Side-chain replacements in a minibinder against a DUF3221 domain-containing protein

A protein surface that mixes nonpolar and charged side chains asks two things of a binder: to cover the greasy groups, and to leave each charge either in water or beside a partner. The strands and loops of this site on a DUF3221 domain-containing protein posed that problem for a helical minibinder of 71 residues.

Target sequence: MKKIFYLFILLLALSACSESVNVKDIYVVTKKAESNQNTLNIEVVTAEKYTESMLNSIIIDISSQYDLKKVNGIRYSFFDMENDVSYANAIIAFSETGQFATGAKKKNIAEIIIKE

Starting binder sequence: NHSPREFFRRIGRGPKERILDAIRENGDDEDAVVAVIKEIVREDPDLPVDLSEEEYHAIARAFKVYFKSQQ

Nothing was measured in a lab: the structures were predicted, and each effect was judged from how a model rated the interface.

The first design carried F8L, in helix 1 of the binder, and ranked about the same as the start. The model could not place the binder reliably with either the aromatic ring or the smaller leucine, so there were no contacts to interpret. The starting sequence was retained.

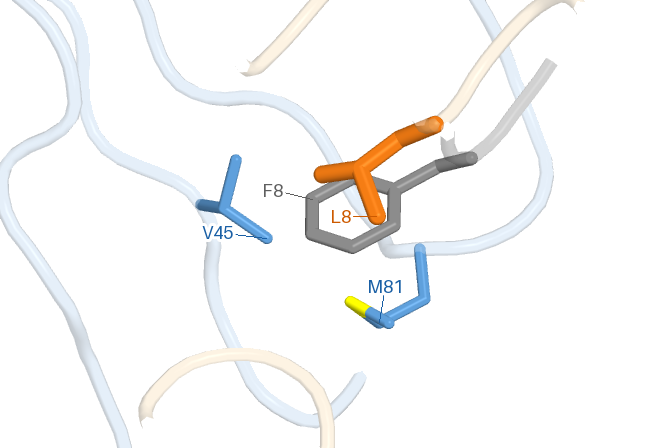
F8L, with the old side chain in gray, the new one in orange, and target Val45 and Met81 in blue. Dashes in these pictures mark polar contacts in a single prediction; the text goes by what most predictions agree on, which may be fewer bonds.

R5Q/V65L, in helices 1 and 4, made the binder far more likely to bind, by the model. A defined pose appeared, with binder Gln5 against target Phe79 and binder Leu65 against target Ile26, Tyr27, Thr46 and Ala47. Leucine reaches farther than valine and favors a helix more, which may have suited this largely nonpolar patch, but the design did not separate the two replacements. Both were carried forward.

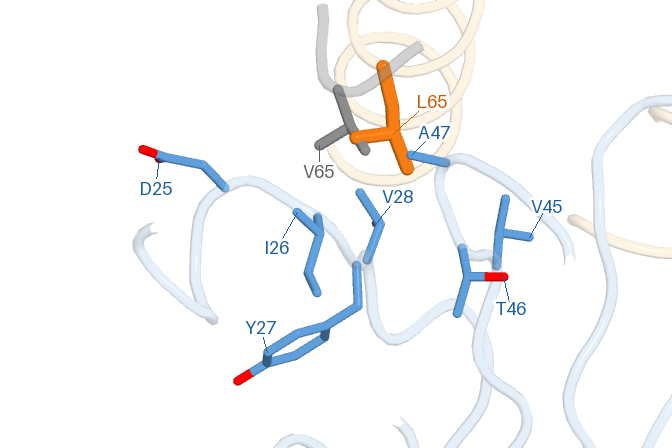
V65L, shown with target residues including Ile26, Tyr27, Thr46 and Ala47.

With F63Y, in helix 4, the design ranked better and became the best design so far. The ring lay against target Met81 before and after, a common pairing of an aromatic face with methionine's polarizable sulfur. The added hydroxyl may have suited a partly exposed position, although no new contact accounted for the gain.

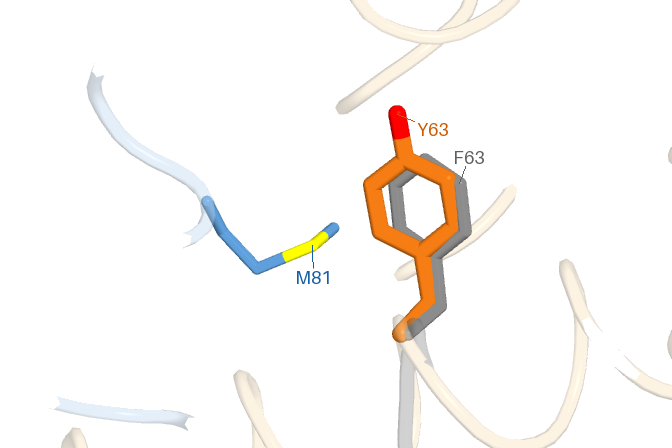
F63Y beside target Met81.

A58I, also in helix 4, was expected to leave affinity about unchanged. Alanine already touched target Thr30, and the larger isoleucine met the same residue without finding another partner. Binder Ala58 stayed.

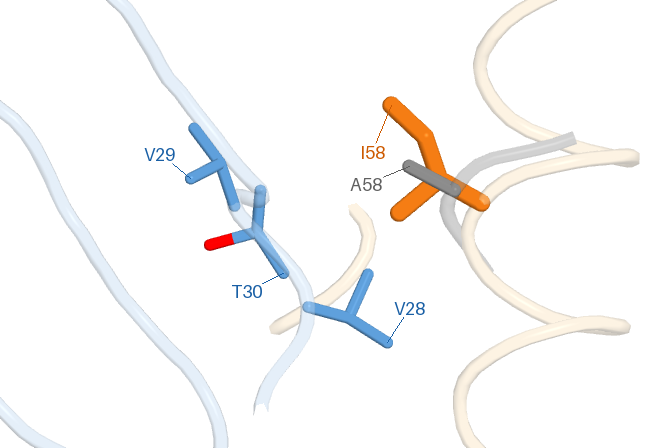
A58I, shown with target Val28, Val29 and Thr30.

The pair F8I/R61T, in helices 1 and 4, ranked far worse and was dropped. Binder Phe8 had spanned target Val45 and Met81, whereas Ile8 reached only Met81. Binder position 61 touched target Val28 as either arginine or threonine. Both new side chains branch at the beta carbon, which tends to destabilize helices, so either could have contributed to the loss.

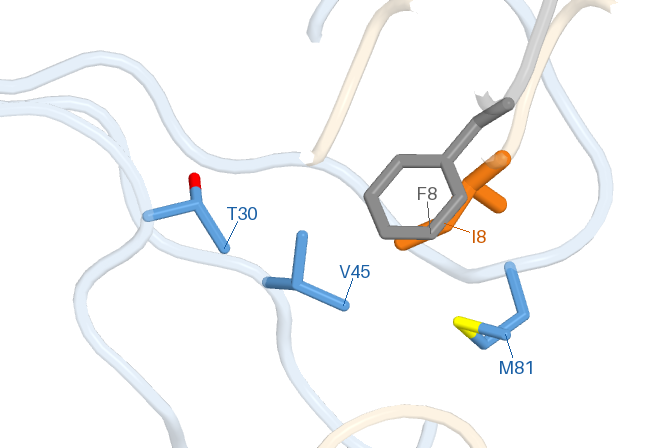
F8I, shown with target Thr30, Val45 and Met81.

Q5R/A58I ranked level with the best design so far. Like glutamine, binder Arg5 rested on target Phe79, and it added salt bridges to target Glu43 and Asp84 and a hydrogen bond to the Asp84 backbone. Binder position 58 still met target Thr30, while binder Arg61 lost its contact with target Val28. Exposed salt bridges often barely repay the cost of shedding water, which may explain the lack of gain. The tolerance of arginine also suggested that V65L had mattered more in the earlier R5Q/V65L pair. Neither new replacement was kept.

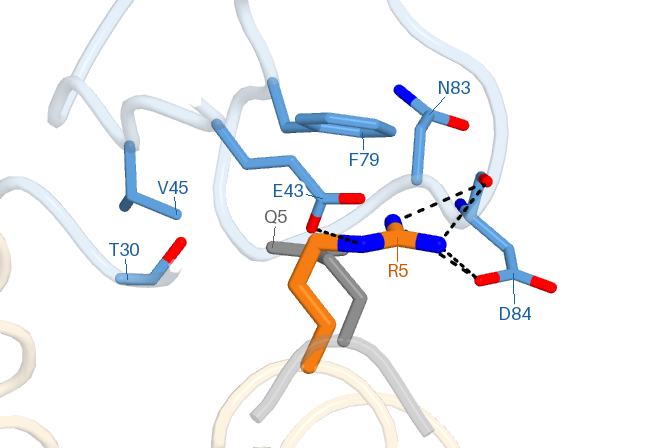
Q5R, shown with target residues including Glu43, Phe79 and Asp84.

Y63R was expected to reduce affinity greatly. The binder exchanged the contact between its tyrosine ring and target Met81 for a salt bridge to target Glu82. Binder Tyr66 also lost its hydrogen bond to Glu82, and binder Ala58 came away from target Thr30. A charge pair was apparently a poor substitute for aromatic cover over the methionine, and the arginine may have competed with Tyr66 for the carboxylate. Tyr63 was retained.

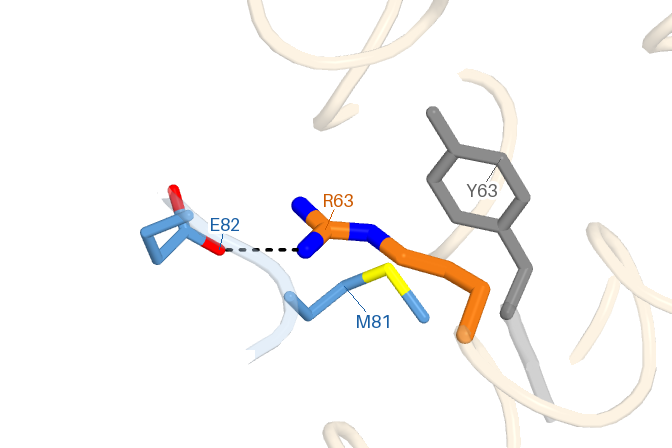
Y63R, shown with target Met81 and Glu82.

H2N/F8L, in the N-terminal loop and helix 1, was more likely to bind, by the model. Binder position 2 had no lasting contact in either form, and Leu8 kept the contact with target Met81 while giving up the one with Val45. Nearby, binder Ser3 now met target Lys31, and binder Gln5 gained hydrogen bonds to target Thr30, including one between backbones. Binder Ala58 and Arg61 drew away from target Thr30 and Val28, respectively. The smaller leucine may have let the start of helix 1 settle against the strand, but F8L had been tried alone only in the poorly placed starting binder, so the credit could not be divided. Both replacements entered the best design so far.

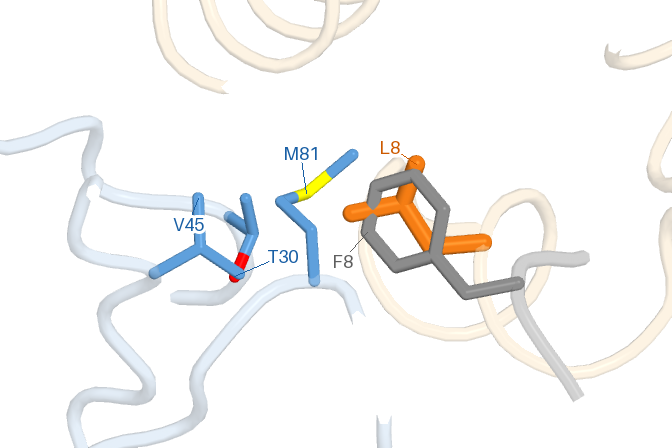
F8L, shown with target Thr30, Val45 and Met81.

Next came L8H/F67Y, in helices 1 and 4, which ranked far worse. Binder Leu8 had touched target Met81, while binder Phe67 had no regular partner on the target, and after the replacements the model found no reliable pose. A polar imidazole at a nonpolar contact was the likelier cause, though it was not isolated. The pair was discarded.

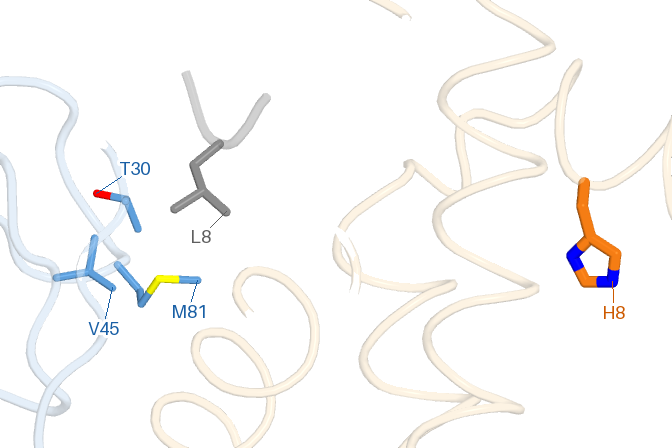
L8H, with the variant laid onto the earlier design's pose beside target Thr30, Val45 and Met81.

L8H/E39Q was much less likely to bind, by the model, and was also set aside. Binder Glu39, in helix 3, had made no persistent contact with the target, yet the placement again became uncertain. The repetition pointed toward the shared loss of leucine next to target Met81.

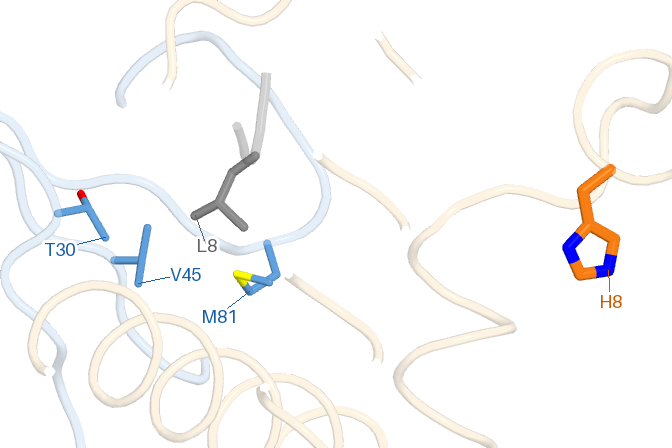
L8H from the L8H/E39Q variant, overlaid on the earlier pose with target Thr30, Val45 and Met81.

For L8H/D46N, a large reduction in affinity was expected. Binder Asp46 lay in a loop without a stable target contact, and once more no dependable pose emerged. The accompanying replacement had varied while the result had not, which strengthened the case against histidine. The best design so far stood.

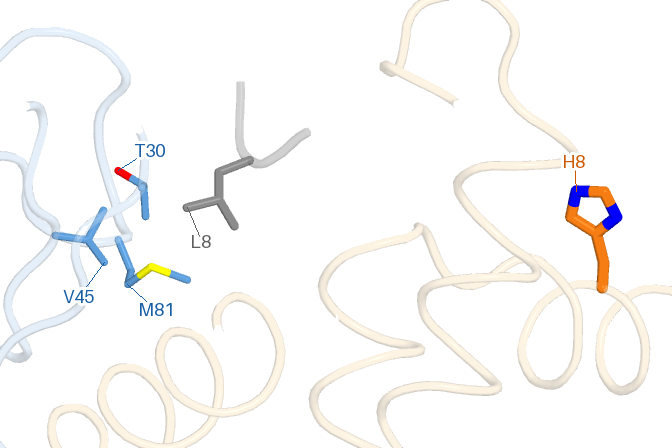
L8H from the L8H/D46N variant, overlaid on the earlier pose with target Thr30, Val45 and Met81.

A58I, tried alone on the current background, ranked worse and was not kept. Binder Ala58 only grazed target Val28 and Val29, whereas isoleucine reached target Thr30, and binder Leu65 added contacts with target Val45 and Thr46. The extra contacts did not explain the decline. Since the same replacement had been neutral before H2N/F8L, its bulk may have interfered with the newer arrangement of helix 1 around Thr30.

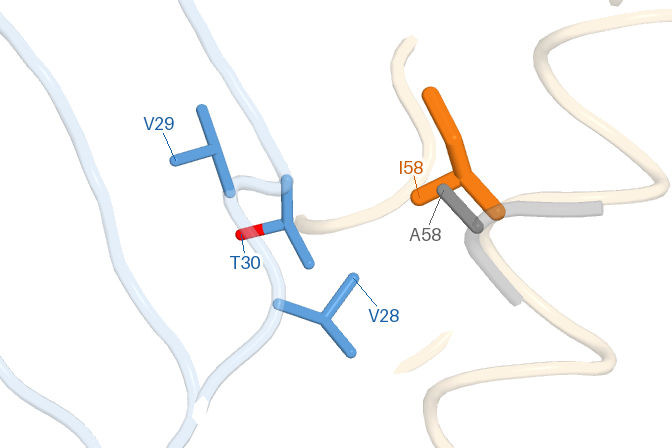
A58I beside target Val28, Val29 and Thr30.

The design with L8H/N26A ranked far worse and was dropped. The binder took a different pose, in which His8 had no lasting contact to replace that of leucine with target Met81. Binder position 26, in helix 2, had no steady partner before or after. This again fitted the idea that a nonpolar residue at position 8 helped hold the binder's orientation.

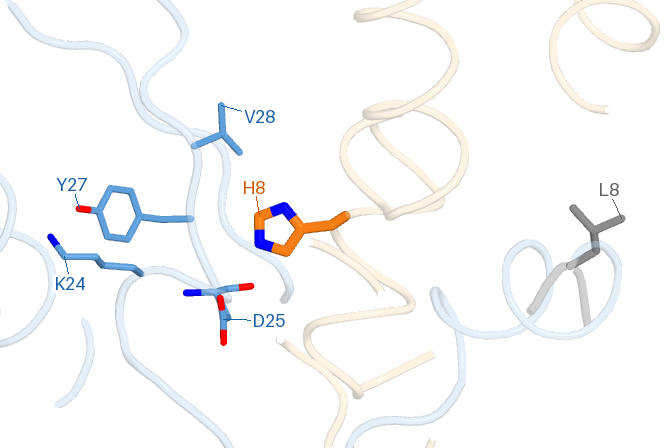
L8H, with the old binder laid onto the new pose near target Lys24, Asp25, Tyr27 and Val28.

E55D, in helix 4, left the binder less likely to bind, by the model. Neither acid engaged the target consistently, so the contacts offered no explanation. Aspartate keeps the charge but is a poorer helix former, and it may have weakened the helix that presents binder Tyr63, Leu65 and Tyr66. Glu55 stayed.

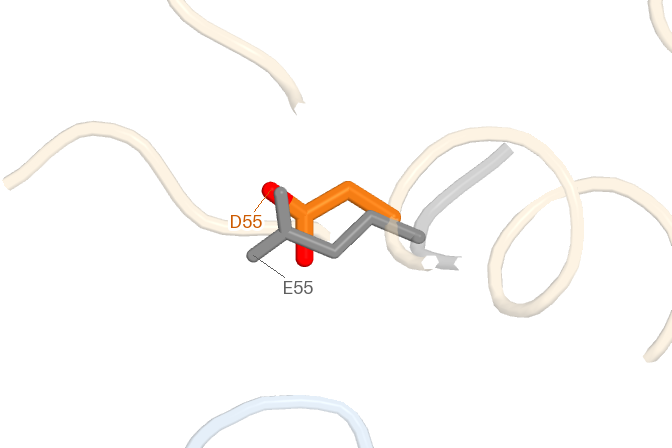
E55D, with no target residue close enough to be drawn.

L51F/A58I was expected to reduce affinity. Binder position 51, in a loop, found no stable partner on the target as leucine or phenylalanine. Binder Ile58 touched target Thr30 where alanine had only brushed Val28 and Val29, and binder Leu65 gained target Thr46. The result resembled A58I alone, leaving no clear effect to assign to L51F, and neither was carried forward.

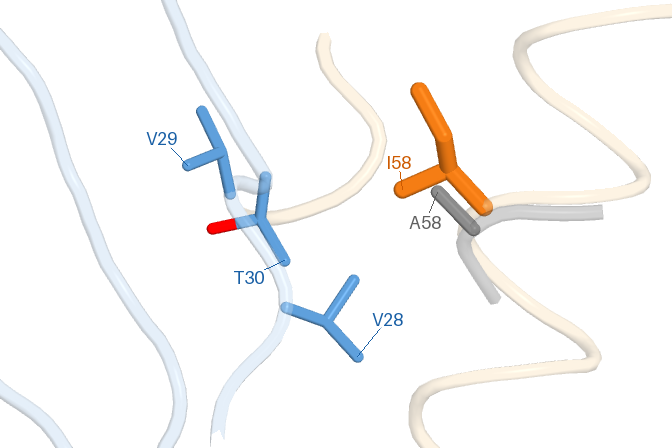
A58I from the L51F/A58I variant, shown with target Val28, Val29 and Thr30.

P48N/A58I ranked worse than the best design so far and was not adopted. Binder loop position 48 made no sustained target contact in either form, while binder Ile58 and Leu65 again picked up target Thr30 and Thr46, respectively. Removing proline could have loosened the loop, but A58I had been enough to produce such a decline by itself.

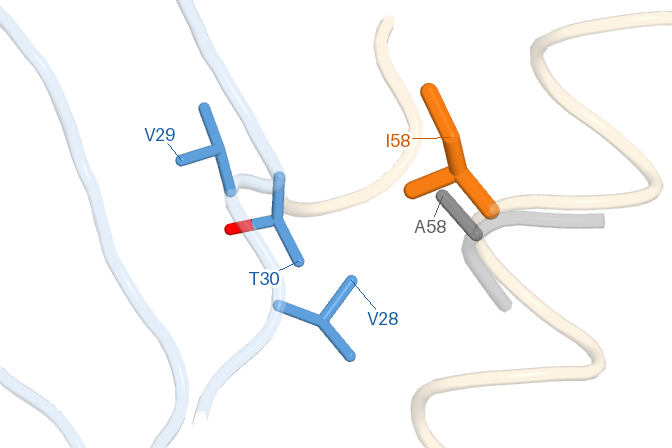
A58I from the P48N/A58I variant, shown with target Val28, Val29 and Thr30.

The best design overall carried H2N/R5Q/F8L/F63Y/V65L. It ranked far better than the start, and its interface was predicted with confidence.

Final binder sequence: NNSPQEFLRRIGRGPKERILDAIRENGDDEDAVVAVIKEIVREDPDLPVDLSEEEYHAIARAYKLYFKSQQ

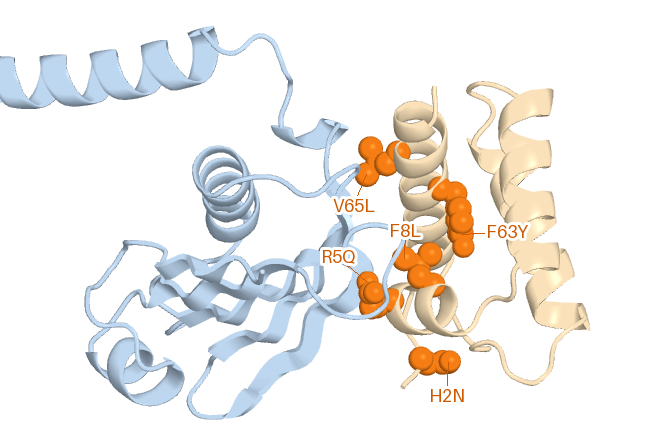
The whole final complex, with the target in pale blue, the binder in pale orange and the side chains that differ from the start as orange spheres.

Taken together, the predictions favored a binder that used helices 1 and 4 to cover two nonpolar features of the target. Target Met81 was surrounded by binder Leu8, Ala62, Tyr63 and Tyr66, with leucine at position 8 in the best combination and an aromatic ring, preferably tyrosine, favored at 63. Binder Leu65 supplied aliphatic cover for target Ile26, Tyr27, Val28 and Ala47. Polar contacts completed the interface: binder Gln5 hydrogen-bonded to target Thr30, binder Arg9 paired with target Glu43, and binder Tyr66 hydrogen-bonded to target Glu82. Near the N-terminus, binder Ser3 and Pro4 rested on target Lys31 and Thr30.

The predictions also favored keeping a small alanine at binder position 58 and glutamate over aspartate at 55. They went against every design with histidine at 8, against the beta-branched pair F8I/R61T, and against trading the ring at 63 for a charge. New salt bridges from positions 5 and 63 brought no predicted gain, so the favored course was to preserve the nonpolar fit and the hydrogen bonds around it.